Side-chain chemistry of a minibinder against translation initiation factor IF-2 subunit beta

This site asks a binder to cover nonpolar side chains while accommodating the charged ones around them, across both a helix and a neighbouring patch of cysteine-bearing loops. The target is translation initiation factor IF-2 subunit beta from a Candidatus Aenigmatarchaeota archaeon. All structures and binding effects described here are computed rather than measured.

Target sequence: MKYEELLDEAFKKITKKESGDRFSPPQPEIEIEGEKTLVKNFLKIAEYIKRDPKHFSKYLMKSLASSGEINNGVLVFFSKLKREQITNRIEAYIKSYVICKFCKEPDTKLEKKDRIYIIKCEACGATYGAEG

Starting binder sequence: SEELRKDYDEFSADKEKLMSEIDAQMKKEIGELKAKIGDKAPKEFEEKASEMIFKMNVIFNRFNYLLRRMKKKIN

Structure prediction before any mutation:
Amino acid sequence: MKYEELLDEAFKKITKKESGDRFSPPQPEIEIEGEKTLVKNFLKIAEYIKRDPKHFSKYLMKSLASSGEINNGVLVFFSKLKREQITNRIEAYIKSYVICKFCKEPDTKLEKKDRIYIIKCEACGATYGAEG
Amino acid sequence: SEELRKDYDEFSADKEKLMSEIDAQMKKEIGELKAKIGDKAPKEFEEKASEMIFKMNVIFNRFNYLLRRMKKKIN
Repeated sequence: MKYEELLDEAFKKITKKESGDRFSPPQPEIEIEGEKTLVKNFLKIAEYIKRDPKHFSKYLMKSLASSGEINNGVLVFFSKLKREQITNRIEAYIKSYVICKFCKEPDTKLEKKDRIYIIKCEACGATYGAEG
Repeated sequence: SEELRKDYDEFSADKEKLMSEIDAQMKKEIGELKAKIGDKAPKEFEEKASEMIFKMNVIFNRFNYLLRRMKKKIN
């Protein structure tokens, strides 16, 4: 078999094995209370994706142009936001900061070194700079 | 459990077999590439050979990562 075909066979076996360990972050539990919007399970989502809630929340607040705070594991936005806006930004965060851009495995960690965020992939060993 | 141990052993055997075949074929195709362009385009040869080695290492690392996770589930 040619080299590329052997690589493809190996990827198929890896992908088949990984399908039994599906990456499925908790769905956001969003509630609108007056002029505020709550992500009630925010800490559970952050823990599942293995990310610092402060980094994750700052990204969401910046990308949604809304201030907020974390109270008892709940992210509170100080404005009315649509459920779809929040869900889309959470998905964008995961794609940009959690999913390895080389092997697409979600088992990564985010580190800060010298004012730069770095992503290290636990699955393939890749290390690369994250967008700030 | 005995089922998890069997699954681990089977996947480990699959990894050993495939990685051996991948390594052997990689060396063969790098040798063929060197014969074709090694003297005429040595920089292109080095870049292509390095890319092939990188791809093999990605596969190797992913196999070992999965095996480590499977072993943790056994105990």

The 75-residue binder meets the target with two helices. The first, including positions 7 to 29, lies along the target helix. The second, including positions 52 to 73, reaches both that helix and the loops. Each step edits the current lead, the best binder so far, and is compared with it.

Step 1 changes F to D at position 11, which rests on target K17, and E to W at position 29, which touches target Y3 and hydrogen-bonds to its backbone. These edits are expected to lower affinity sharply and are dropped. No reliable binding pose emerges, so contacts cannot apportion the loss.

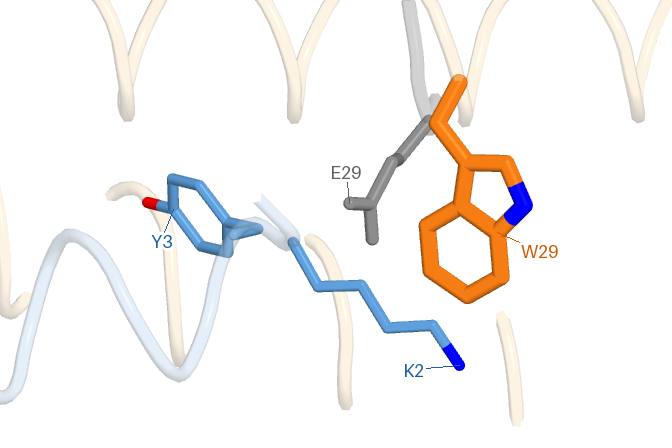
E to W at position 29, overlaid on the earlier pose near target K2 and Y3, with the old side chain gray, the new orange and the target blue. The close-ups each come from a single predicted structure, whose polar contacts are dashed; a bond that most other predictions lack is treated as absent in the text.

Step 2 changes D to Y at position 14, salt-bridged to target K13, and M to V at position 52, which touches target Y3. The prediction is a much worse binder, and the current lead stays. Again the pose is uncertain, and either the missing charge or the shorter side chain could be responsible.

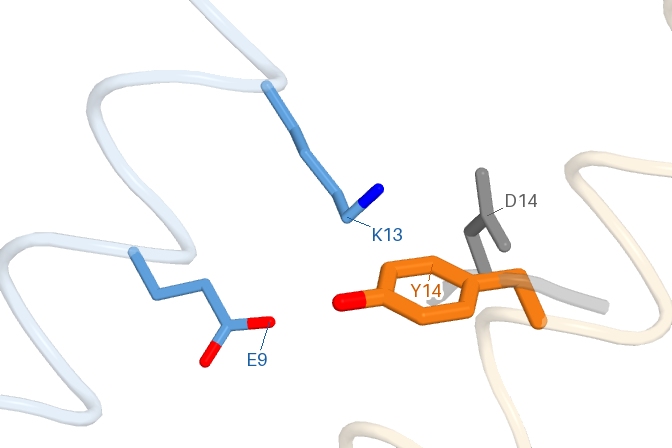
D to Y at position 14, overlaid on the earlier pose near target E9 and K13.

Step 3 changes I to V at position 22, against target Y3, L6 and L7, and R to I at position 62. The arginine touches target I14 and C103, pairs with E18 and hydrogen-bonds to the C103 backbone. The variant is predicted to bind about as strongly as the current lead and is not kept. Valine loses target L7, while isoleucine touches I14, C103 and C124, suggesting that nonpolar packing can replace arginine's polar bonds.

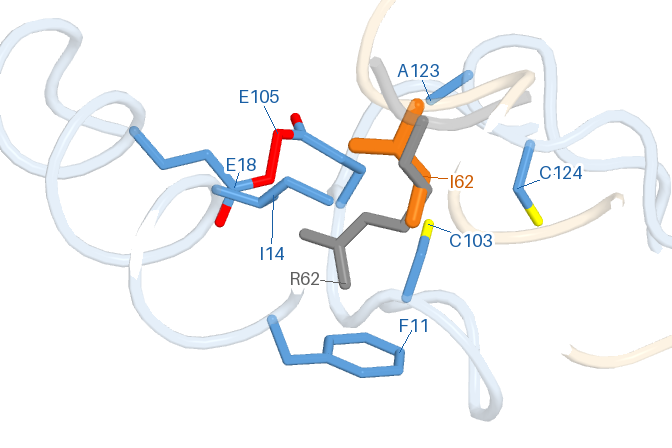
R to I at position 62, with target I14, E18, C103 and C124.

Step 4 changes E to F at position 29, bonded to target Y3, and F to Y at position 63, against target A10 and I14. Affinity is expected to fall, and both are dropped. Binder F29 touches target M1, K2 and Y3 without the hydrogen bond, and binder Y63 keeps the old contacts. A lost salt bridge between binder K55 and target E4 may contribute.

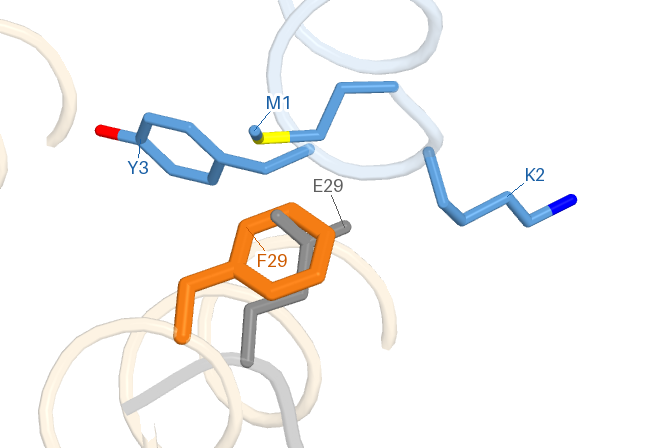
E to F at position 29, with target M1, K2 and Y3.

Step 5 changes D to Y at position 7, salt-bridged to target K17, and F to M at position 63, against target A10 and I14. The modelled result is probably a worse binder and is set aside. Tyrosine only grazes target K16 and methionine retains only I14, so lost charge pairing and thinner packing are both plausible causes.

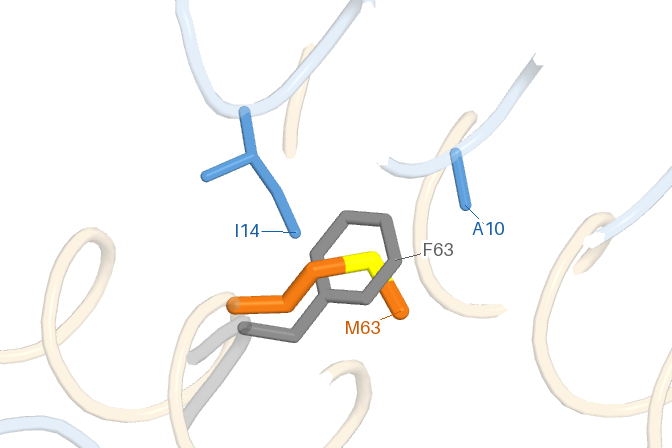
F to M at position 63, with target A10 and I14.

Step 6 changes E to H at position 29, bonded to target Y3, and Y to F at position 65, which hydrogen-bonds to target D107 and touches E122 and A123. The variant is predicted to bind less strongly and is dropped. Both positions keep their packing but lose their hydrogen bonds, and binder K55 again releases target E4. These polar losses probably account for the decline.

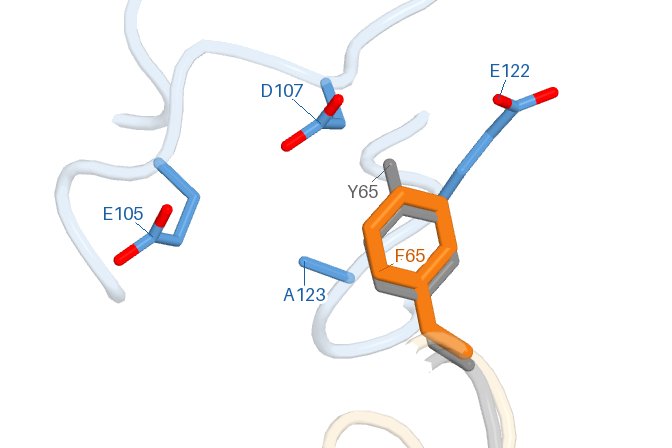
Y to F at position 65, with target D107, E122 and A123.

Step 7 changes E to L at position 29, bonded to target Y3, and I to R at position 59, against target A10, F11 and I14. The pair is expected to lower affinity greatly and is discarded. The binder cannot be placed reliably. Burying a charge in a nonpolar patch is a likely cost, though neither edit is isolated.

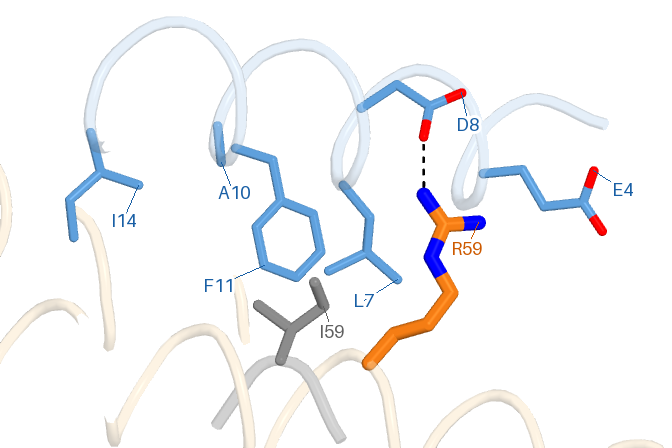
I to R at position 59, with target L7, A10, F11 and I14.

Step 8 changes I to Y at position 53 and R to K at position 68, which only brush target Y3 and E122, respectively. The predicted change is about neutral, and the current lead stays. Tyrosine still skims target Y3 and lysine has no lasting contact, suggesting that both positions are peripheral.

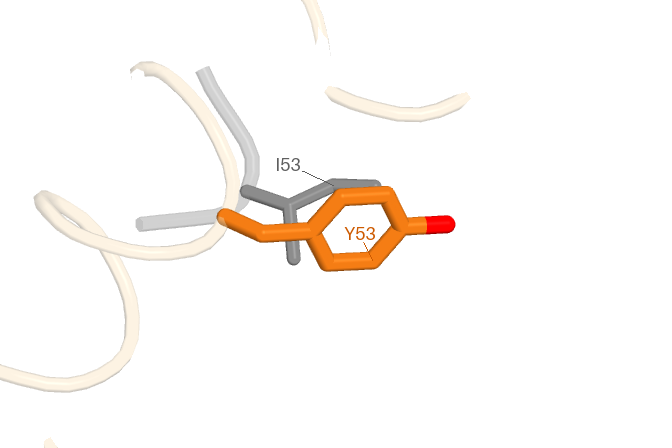
I to Y at position 53, with no target residue near enough to draw.

Step 9 changes V to I at position 58, which grazes target F11 and C124, and R to L at position 62, which contacts target I14, E18 and C103. The variant is predicted to bind more strongly and becomes the current lead. Isoleucine settles against target C124, and leucine covers target F11, I14, C103 and C124. Nonpolar packing between helix and loops apparently outweighs the lost polar bonds.

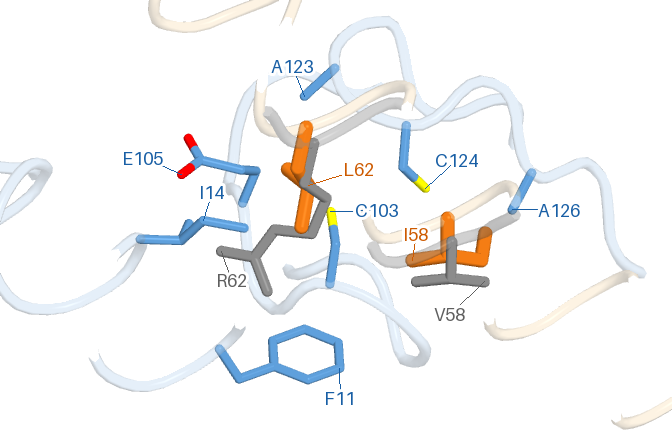
R to L at position 62 and V to I at position 58, with target F11, I14, C103 and C124.

Step 10 changes M to R at position 56, whose backbone hydrogen-bonds to target Y3, and L to V at position 62, against target F11, I14, C103 and C124. The edits are expected to raise affinity and are carried forward. The backbone bond persists, valine loses target F11, and binder I58 gains target C103. These contacts do not clearly explain the gain.

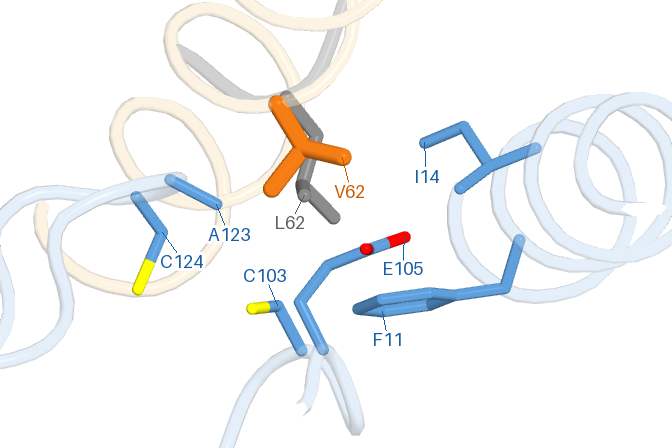
L to V at position 62, with target F11, I14, C103 and C124.

Step 11 changes D to E at position 14, paired with target K13, and N to S at position 61, hydrogen-bonded to the backbone of target C124. The prediction is a much worse binder, so neither is kept. Glutamate preserves the salt bridge, serine touches C124 without bonding, and binder I58 loses target F102 and C103. A loosened hold on the loops seems the likelier cause.

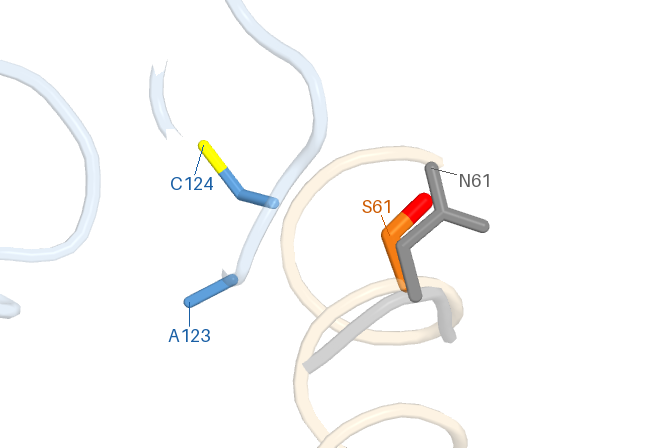
N to S at position 61, with target A123 and C124.

Step 12 changes M to V at position 52, on target Y3, and F to V at position 63, on target A10 and I14. The variant is predicted to bind far less strongly and is dropped. Binder V52 keeps its contacts, but V63 loses target A10, and binder D14 switches from target K13 to K17. Removing the large ring may unsettle the fit along the helix.

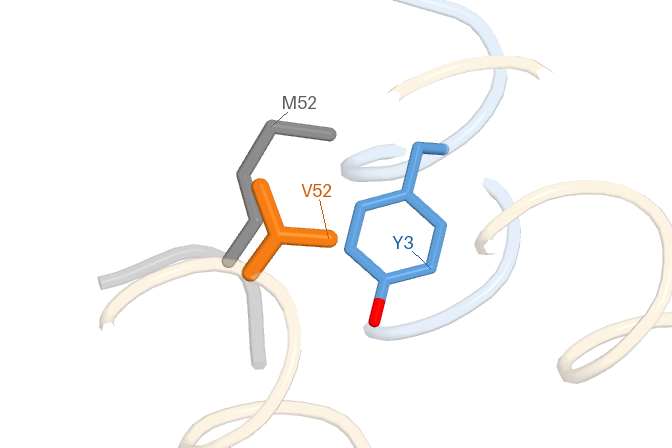
M to V at position 52, with target Y3.

Step 13 changes Q to V at position 25, on target K2, Y3 and L6, and M to L at position 52, on target Y3. Affinity is expected to stay roughly intact, and the current lead is retained. Valine loses target K2, while leucine preserves methionine's contacts. Binder E29 loses its hydrogen bond, so that bond alone may not explain the earlier results at position 29.

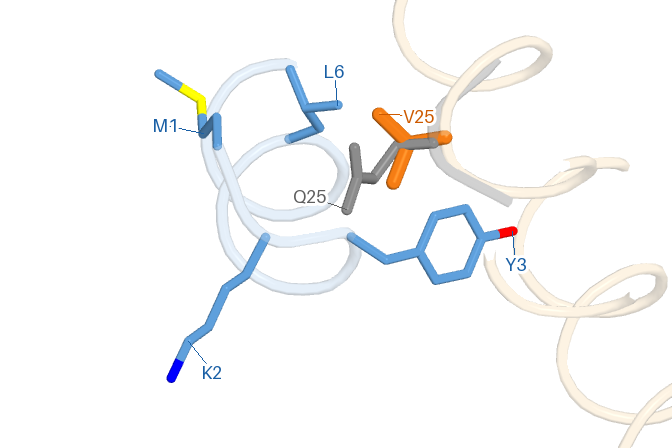
Q to V at position 25, with target K2, Y3 and L6.

Step 14 changes V to L at position 62, on target I14, C103 and C124, and L to H at position 66, on target I14. The modelled result is probably a better binder and becomes the current lead. Leucine adds target F11 and A123, while histidine keeps I14 and hydrogen-bonds to target E105. Together these gains seem to outweigh some lost packing at binder I58 and I59.

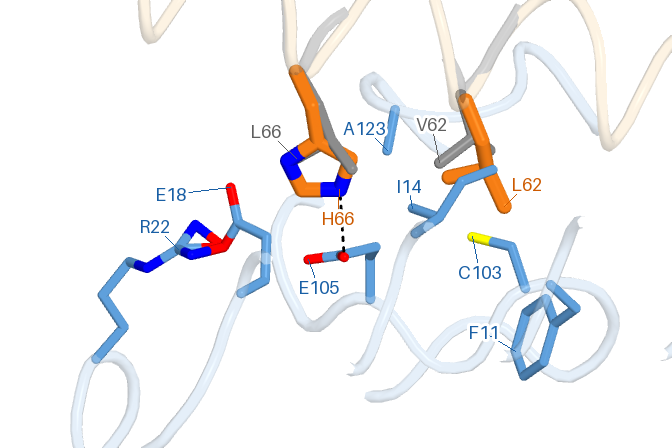
V to L at position 62 and L to H at position 66, with target F11, I14, E105 and A123.

Step 15 changes I to L at position 58, on target C124, and Y to W at position 65, bonded to target D107. The variant is predicted to bind less strongly and is set aside. Leucine adds target F102 and A126, while tryptophan trades target E122 for E105 and loses the D107 hydrogen bond, a plausible source of the cost.

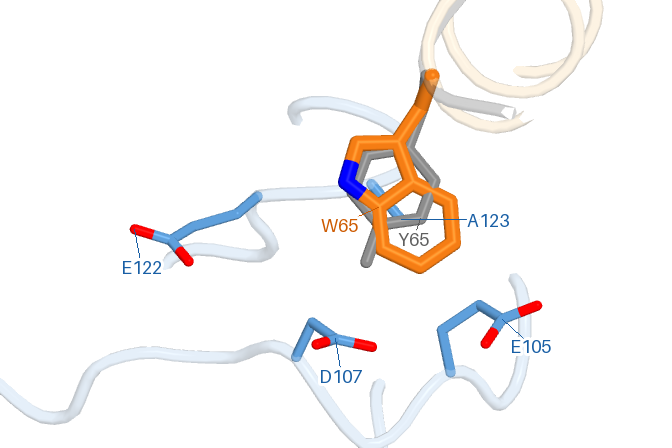
Y to W at position 65, with target E105, D107, E122 and A123.

Step 16 changes F to D at position 54, on target F102, and L to V at position 62, on target F11, I14 and the loops. The edits are expected to lower affinity sharply and are dropped. Aspartate makes no stable contact, and valine loses target F11 and A123 while gaining E105. Since valine is tolerated in step 10, suspicion falls on position 54, although the surroundings now differ.

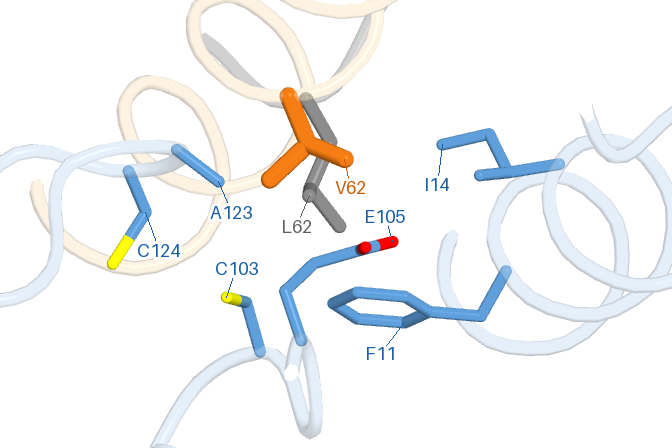
L to V at position 62, with target F11, I14, E105 and A123.

Step 17 changes F to W at position 11, on target I14 and K17, and Y to E at position 65, bonded to target D107. The prediction is a much worse binder, and the current lead stays. Tryptophan trades target K17 for K13, and glutamate touches only target A123, possibly repelled by the nearby acidic residues.

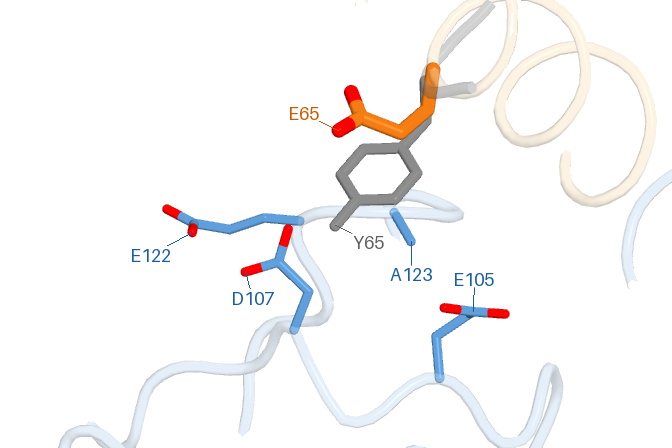
Y to E at position 65, with target E105, D107, E122 and A123.

Step 18 changes Y to L at position 65 and H to T at position 66, hydrogen-bonded to target D107 and E105, respectively. The variant is predicted to bind far less strongly and is dropped. Leucine retains only target A123, while threonine turns to target K17 and E18, hydrogen-bonding to the latter. That bond apparently cannot replace those to the loop.

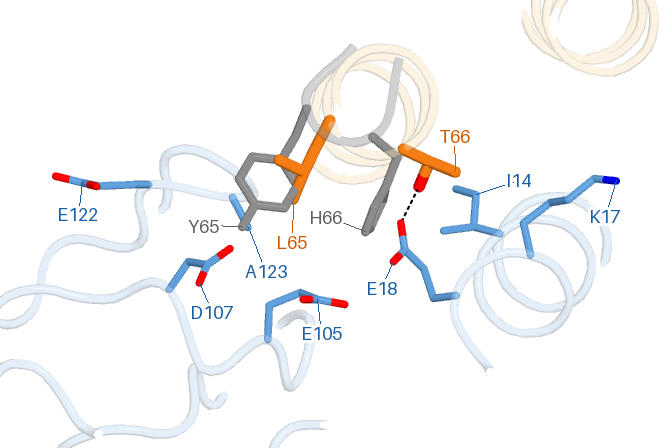
H to T at position 66 and Y to L at position 65, with target K17, E18, E105 and D107.

The best design comes from step 14 and is predicted to bind far better than the start. It carries M to R at position 56, V to I at position 58, R to L at position 62 and L to H at position 66.

Final binder sequence: SEELRKDYDEFSADKEKLMSEIDAQMKKEIGELKAKIGDKAPKEFEEKASEMIFKRNIIFNLFNYHLRRMKKKIN

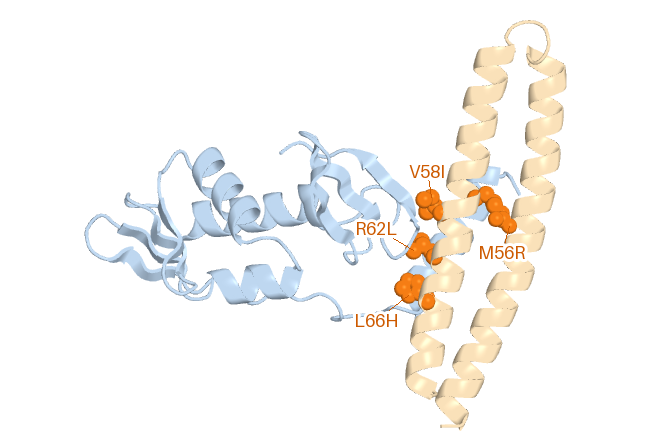
The final complex, with the target pale blue, the binder pale orange and side chains that differ from the start as orange spheres.

The predictions favor a nonpolar core edged with specific polar bonds, although paired edits leave individual contributions inferred. Binder I22, M52, I59 and F63 cover the target helix, binder F54 and I58 meet the loops, and an aliphatic residue at position 62, leucine in the best design, spans both. At the edges, the favored binder side chains are an amide at 61 for the target C124 backbone, tyrosine at 65 for target D107, histidine at 66 for target E105, an acid at 14 for target K13 and lysine at 55 for target E4. The predictions disfavor charge at binder positions 54 and 59, valine at 52, shortening N61, and the tested replacements of E29, F63 and Y65, even conservative ones.